# Antibody Fv design against proteasome assembly chaperone 3

Target, proteasome assembly chaperone 3 from Nitrososphaerota (possibly a single domain): MSSSDHRTIAVETENRKFDVKILKYENAFFISISEGPSRLGGMIISIGSGPSPSSSEIIPTRQDSLFLKLISQKMASEIRGLCIVSLSVQHELGAGPSKVLIEKITEAIRS

Starting Fv: VH: EVQLVESGGGLVKPGGSLRLSCAASGFTISNKFMNWVRQAPGKGLEWVGRIKDKAFNYPTDYAAPVKGRFTISRDDSKNTLYLQMNSLKSEDTAVYYCTTDPGSIFDKDDREYWGQGTLVTVSS VL: QSVLTQPPSVSGAPGQRVTISCTGSSSILALFMVIYWYQQLPGTAPKLIIYGDYKRPSGVPDRFSASKSGPSASLAITGLQAEDEADYYCQSADSANPNETVFGTGTKVTVL

Structure prediction before any mutation:
């Protein structure tokens, strides 16, 4: 794994393909997840100073709002910092793709 | 030397009130979230509540057993955290610790600080 | 309110390795949990020894390590020393009430 501040990973599951872009800062991540075109979508920020982080919606979404909150909170709490996550998908993730995405993103962040 | 020092514990009858203080020295609490954690004699740790900092306009959250009875406040100019405990019950008997959340985007200090605790005994 | 279950006690001889489990809910929400670990020496306040599932704060020896796989987290102590005899607690956000936190049930480590 590179110590680069920029990474792109591809996640494929259940005949769906997701492009994940990760920008790493000393105290933060900005993570974008897109399916199909490279777009930003629903967006949330989380700040973690302990195991119970604070979150705020930047751009609300009708779908997958719980996934956005949970992943941003996990990443912020893991580094005790800040995490912004954007999600732009063709339709609702569902449990399967959500599980694979969190596992692959966690793996990529930890190197 | 970094310290958190709790005070104000003691013996109180059920239904009574106590106000605990936690004075910080060697660091500034103003950009830290602050917690109260309690431990009944011979028992495990139980989170009581948290107060966020000035940037968030000091919101508080509480564990269910103490909601509506306990109030957390802080005075950043005095570097002090407070716990007002009302309508005390025997179940509230515990050593009460104040503690900081470790780290944040505004604070490079990655240590979590704990006080020595102050004993509150609620007994007839 | 979620529960973090730990064994009540574990023991080991000096120099050995002991592990302490911390198990939460088995739902998909467990993938999003982040586990902190605390050491409490007899008669003292707790001390943070692991944050972010596996990271050590400054000053914590590398014989303390931790990991998490799904709902299961584990703290390992290698090269067990007499001074490691203490109570150990995991901590996480409450998945049902994420503005709240919950401590594990606690584990007493005994050095034989």
């Amino acid at each position: 794994m590179s110590s680069s501040d920029h990474r792109t990973i591809a996640v494929e599951t259940e005949n769906r393909k997701f492009d994940v872009k990760i920008l790493k800062y000393e105290n933060a991540f900005f993570i974008s997840i897109s399916e199909g075109p490279s777009r930003l979508g629903g967006m949330i920020i989380s700040i973690g100073s302990g195991p119970s982080p604070s979150s705020s919606e930047i751009i609300p979404t009708r779908q997958d709002s719980l996934f956005l909150k949970l992943i941003s909170q996990k990443m912020a709490s893991e580094i005790r910092g800040l995490c912004i996550v954007s999600l732009s998908v063709q339709h609702e993730l569902g449990a399967g793709p959500s599980k694979v995405l969190i596992e692959k993103i966690t793996e990529a962040i930890r190197s | 030397e970094v310290q958190l020092v709790e005070s104000g514990g003691g013996l109180v009858k059920p239904g009574g009130s106590l106000r605990l203080s936690c004075a910080a020295s060697g660091f500034t609490i103003s950009n830290k979230f602050m917690n109260w954690v309690r431990q009944a004699p011979g028992k495990g740790l139980e989170w009581v509540g948290r107060i966020k900092d000035k940037a968030f306009n000091y919101p508080t959250d509480y564990a269910a057993p103490v909601k509506g009875r306990f109030t957390i406040s802080r005075d950043d100019s005095k570097n002090t955290l407070y716990l007002q405990m009302n309508s005390l019950k025997s179940e509230d008997t515990a050593v009460y610790y104040c503690t900081t959340d470790p780290g944040s985007i505004f604070d490079k200090d990655d240590r979590e600080y704990w006080g020595q605790g102050t004993l509150v005994t609620v007994s007839s | 309110q979620s529960v973090l279950t730990q064994p009540p006690s574990v023991s080991g001889a000096p120099g050995q390795r002991v592990t302490i489990s911390c198990t939460g809910s088995s739902s998909i929400l467990a993938l999003f949990m982040v586990i902190y670990w605390y050491q409490q020496l007899p008669g003292t306040a707790p001390k943070l020894i692991i944050y972010g599932d596996y990271k050590r704060p400054s000053g914590v020896p590398d014989r303390f390590s931790a990991s998490k796989s799904g709902p299961s987290a584990s703290l390992a102590i290698t090269g067990l020393q007499a001074e490691d005899e203490a109570d150990y607690y995991c901590q996480s956000a409450d998945s049902a009430n994420p503005n709240e936190t919950v401590f594990g049930t606690g584990t007493k480590v005994t050095v034989l």

Binder residues carry H: or L: for the heavy or light chain, and target residues have no prefix. Numbering is sequential along each chain. All structures and binding effects came from computation rather than experiment.

The site combined the target's S49–S52 loop and neighboring strands with a helical face. The heavy chain met I47, S49, S54 and R80. The light chain covered P51, a hydrophobic patch (F67, L70, I71, I102) and the charged residues K74 and R110.

1. The predicted affinity of the L:I28→L, L:Y54→S variant came out about even with the parent sequence, the best design so far. In CDR-L1, leucine kept the contact with A95 and added K99, while in CDR-L2 serine gave up tyrosine's packing on R110. New heavy-chain contacts with S52 also appeared. Neither mutation was kept.

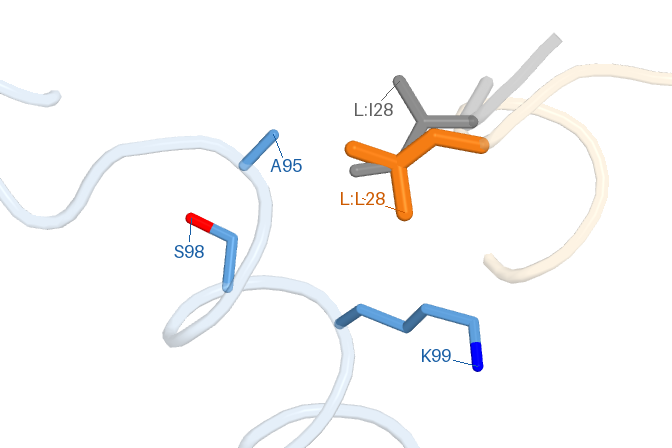
L:I28→L beside A95, S98 and K99, with the old side chain gray, the new one orange and target residues blue. Each close-up shows one of several predicted models, with close polar atoms joined by dashes; the text follows the consensus of the predictions, so the two can differ.

2. The computed effect of H:S104→N with L:N99→T on binding was roughly neutral. In CDR-H3, asparagine rested against S49, which serine had only grazed. In CDR-L3, the hydrogen bond to S52 used the binder's backbone, which probably explains why it survived the swap. The parent sequence stayed.

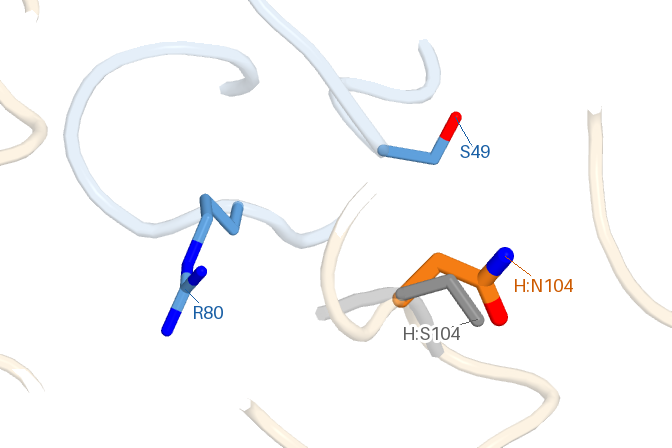
H:S104→N with S49 and R80.

3. The modelled interaction between the target and the variant carrying L:I28→L alone was essentially unaffected. Leucine again reached K99 as well as A95, so this extra contact between a branched side chain and the helix seemed to be worth little. It was not kept.

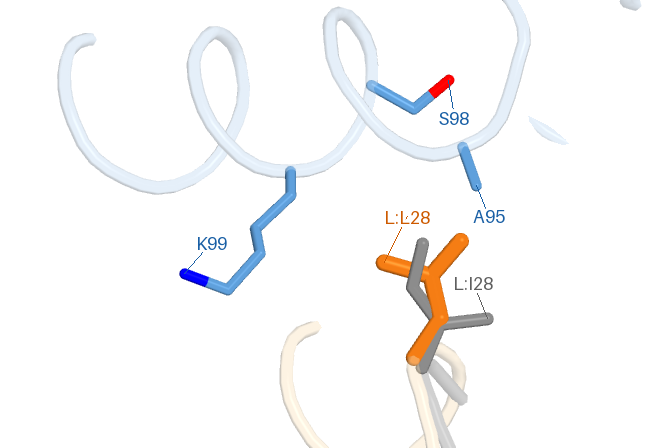
L:I28→L with A95, S98 and K99.

4. With H:F33→Y and H:P102→I, predicted affinity rose. In CDR-H1, tyrosine preserved the ring's packing on S49 and added a hydrogen bond to S54. In CDR-H3, isoleucine lay against R80 as proline had. H:S104 gained contact with S49 and H:I105 with N27, although H:D101 lost its hydrogen bond to S49. The added hydroxyl or a less constrained loop may have helped, but neither mutation was tested alone. This variant became the parent sequence.

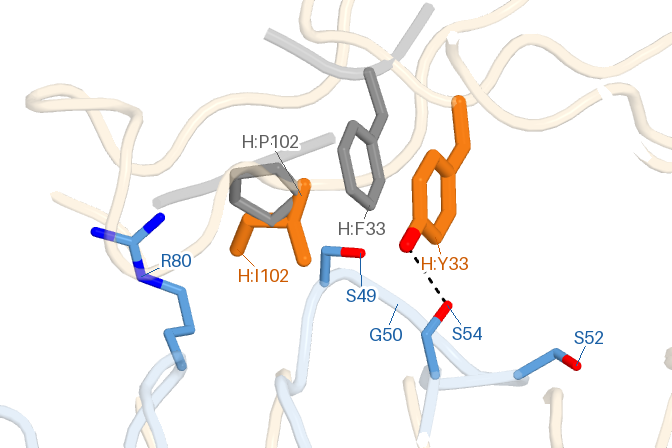
H:P102→I and H:F33→Y with S49, G50, S52, S54 and R80.

5. For H:K52→N, the binding outlook was likely negative. This CDR-H2 position hydrogen-bonded to S54 with either side chain. L:Y54 lost contact with E78, but other contacts formed, so the interface offered no clear explanation. Lysine was retained.

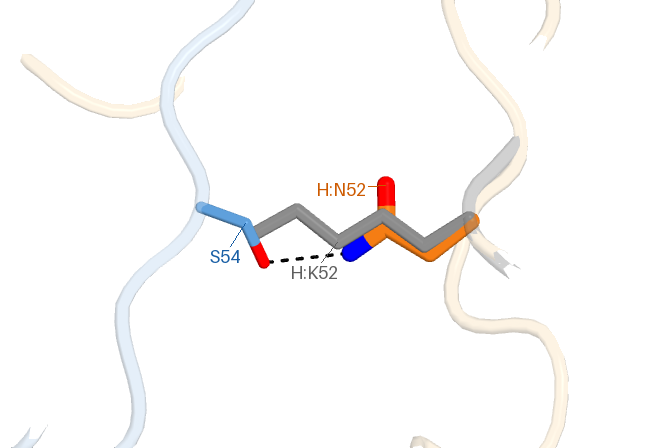
H:K52→N near S54, with the old binder laid onto the new pose.

6. Set against the parent sequence, the H:D110→N variant came out level in predicted affinity. The CDR-H3 aspartate had been making only marginal contact with R80, and the amide formed a hydrogen bond to it. Gaining that bond may have offset losing a charge complementary to arginine. The mutation was not adopted.

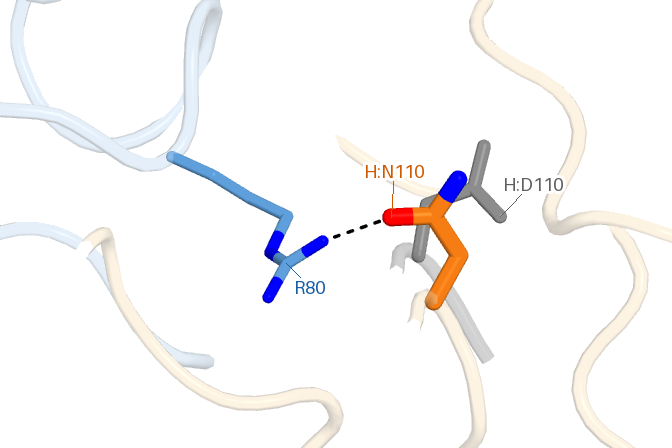
H:D110→N beside R80.

7. The predicted effect of L:Y36→V on binding was strongly negative. The CDR-L1 tyrosine had packed against G50 and P51 and hydrogen-bonded to the G50 backbone. Valine, much shorter and without a hydroxyl, made no lasting contact. CDR-H3 also lost contacts with S49, N27 and R80, suggesting that the tyrosine helped seat the wider interface. Tyrosine stayed.

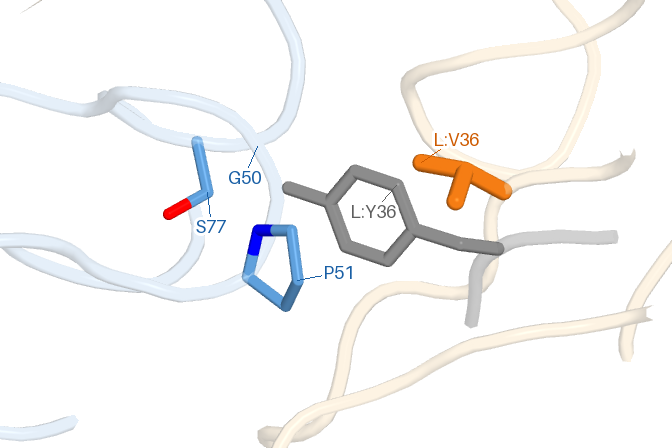
L:Y36→V with G50, P51 and S77.

8. The modelled interaction between the target and the H:F56→S, H:I102→S variant suffered badly. The CDR-H2 ring's packing on S54 vanished, and serine at H:102 merely brushed G48, S49 and R80 where isoleucine had rested on R80. Loss of nonpolar surface was a plausible cause, though the cost could not be divided between the two mutations. Both were discarded.

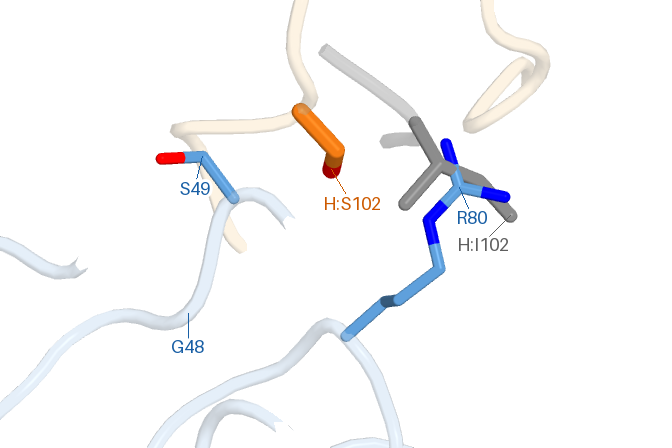
H:I102→S with G48, S49 and R80, with the old binder laid onto the new pose.

9. When L:M33→R was introduced, predicted affinity fell sharply. Both side chains at this CDR-L1 position hardly reached K74, so direct contacts did not explain the drop. Arginine may have disturbed the loop or placed an unwelcome positive charge near that lysine. CDR-H3 again lost contacts with S49, N27 and R80. Methionine was retained.

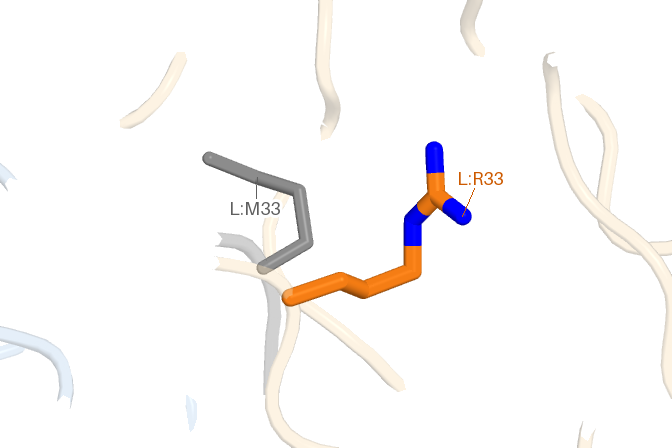
L:M33→R, with no target residue near enough to be drawn.

10. For L:Y36→I, the binding outlook was likely negative. Isoleucine maintained the packing on G50 and P51 but could not make the hydrogen bond to the G50 backbone. The penalty was smaller than with valine, suggesting that both reach and the hydroxyl contributed here. The parent sequence was unchanged.

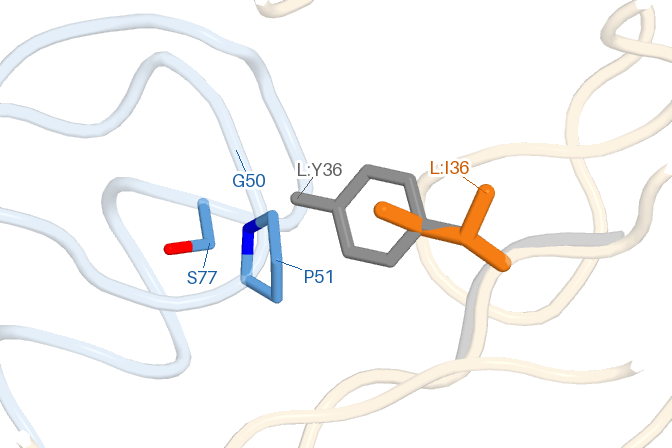
L:Y36→I with G50, P51 and S77.

11. The H:D107→G variant came out far behind the parent sequence in predicted affinity. Aspartate had only skimmed R80, and glycine made no stable contact. That small direct loss hardly accounted for the result. Glycine may have loosened CDR-H3, which lost contacts from H:S104, H:I105 and H:D109. Aspartate stayed.

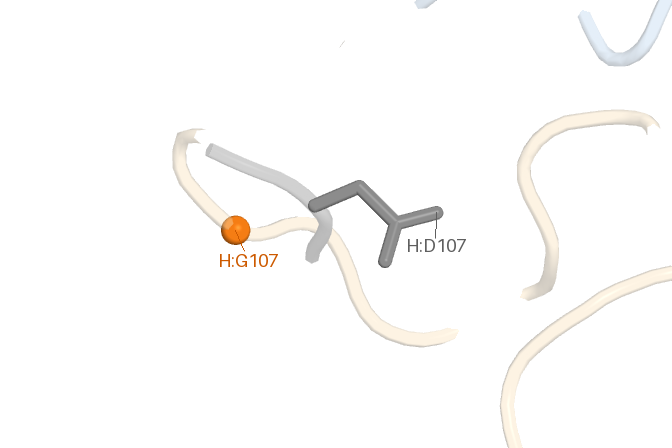
H:D107→G, with the old binder laid onto the new pose and no target residue near enough to be drawn.

12. The computed effect of L:N99→D on binding was about neutral. Asparagine had been in slight contact with S52, whereas aspartate formed a salt bridge with K69. The cost of stripping water from the charges may have cancelled the attraction. The mutation was not carried forward.

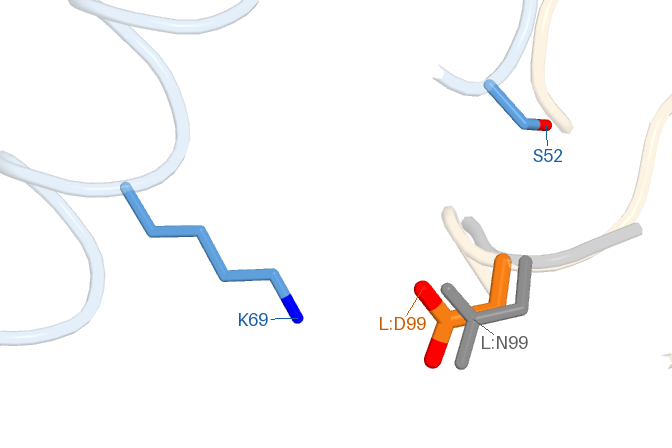
L:N99→D with S52 and K69.

13. The modelled interaction between the target and the L:D53→Y variant suffered severely. The CDR-L2 aspartate had formed salt bridges with K74 and R110, despite lying near the like-charged E78. Tyrosine hydrogen-bonded to E78 and packed against E78 and R110, but gave up both bridges. Charge pairing apparently mattered more here than added surface, and aspartate was retained.

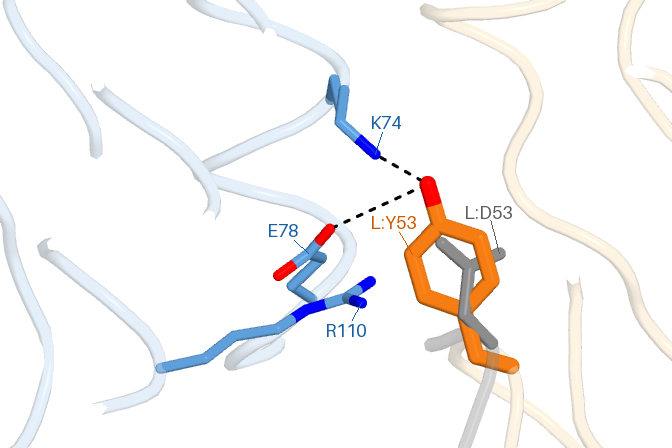
L:D53→Y with K74, E78 and R110.

14. With L:T101→V, predicted affinity rose. Both side chains at this CDR-L3 position packed on P51. Valine has nearly the shape of threonine, with a methyl replacing the hydroxyl, which probably suited the nonpolar proline ring better. H:Y33 and H:K52 also gained contact with S52, and H:S104 with I47. This variant became the parent sequence.

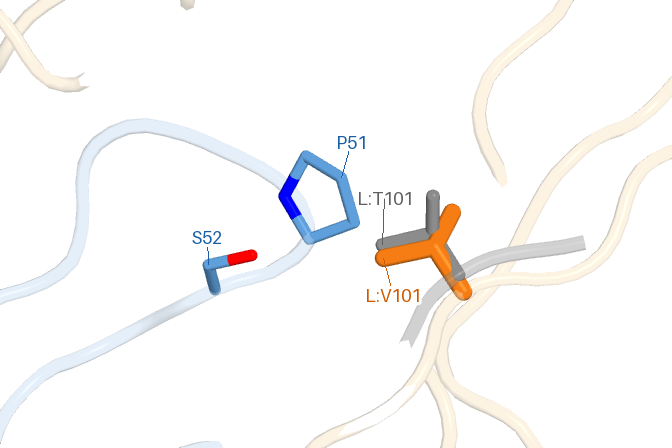
L:T101→V with P51 and S52.

15. For H:S104→V, the binding outlook was likely positive. Serine had packed on I47 and hydrogen-bonded to R80 through its backbone. Valine instead lay against I45, a plausible hydrophobic match. The pose also shifted: H:Y33 moved onto I47 and lost its bond to S54, while H:N35 and H:W47 gained hydrogen bonds to S52. The benefit may therefore have come from the whole rearrangement. The mutation was kept.

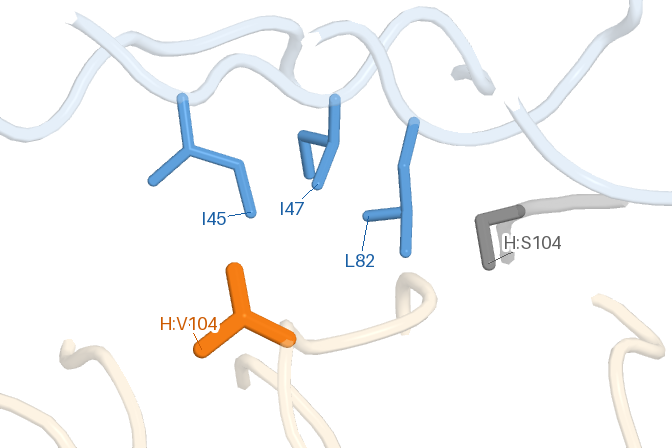
H:S104→V with I45, I47 and L82, with the old binder laid onto the new pose.

The best design carried H:F33→Y, H:P102→I, H:S104→V and L:T101→V. It was predicted to bind far better than the starting Fv, with a confidently modelled interface.

Final Fv: VH: EVQLVESGGGLVKPGGSLRLSCAASGFTISNKYMNWVRQAPGKGLEWVGRIKDKAFNYPTDYAAPVKGRFTISRDDSKNTLYLQMNSLKSEDTAVYYCTTDIGVIFDKDDREYWGQGTLVTVSS VL: QSVLTQPPSVSGAPGQRVTISCTGSSSILALFMVIYWYQQLPGTAPKLIIYGDYKRPSGVPDRFSASKSGPSASLAITGLQAEDEADYYCQSADSANPNEVVFGTGTKVTVL

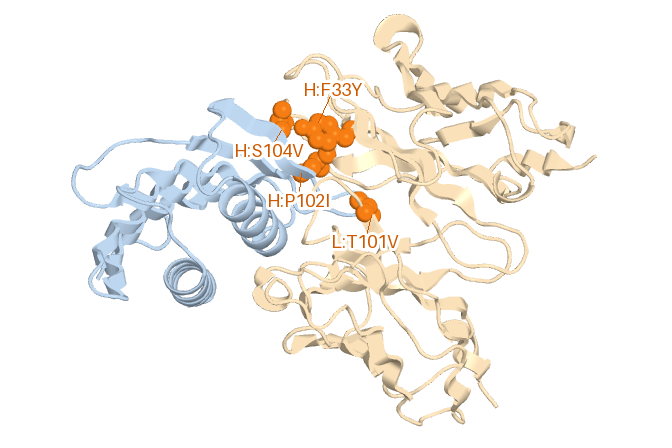
The final complex, with the target pale blue, the binder pale orange and side chains that differ from the start as orange spheres.

## What the predictions favor

The predictions favored nonpolar side chains against the target's strands and adjoining loop. In the final model, H:V104 and H:F56 covered I45, H:Y33 and H:I102 covered I47, and L:V101 sat against S52. Hydrogen-bonding groups surrounded the serines, with H:N35, H:W47 and H:R50 bonding to S52, H:D101 to S49 and H:K52 to S56. L:L31 and L:F32 covered the hydrophobic helical patch, although neither was varied.

The clearest preferences were for tyrosine at L:36, whose length and hydroxyl reached the target's loop backbone, and aspartate at L:53, paired with K74. The predictions argued against shrinking L:Y36, trading the L:D53 charge for a ring, replacing H:F56 and H:I102 together with serine, or shortening H:K52 to asparagine. L:M33 and H:D107 were also best left alone despite making little contact, while an extra contact at L:28, L:99 or H:110 brought no clear predicted gain.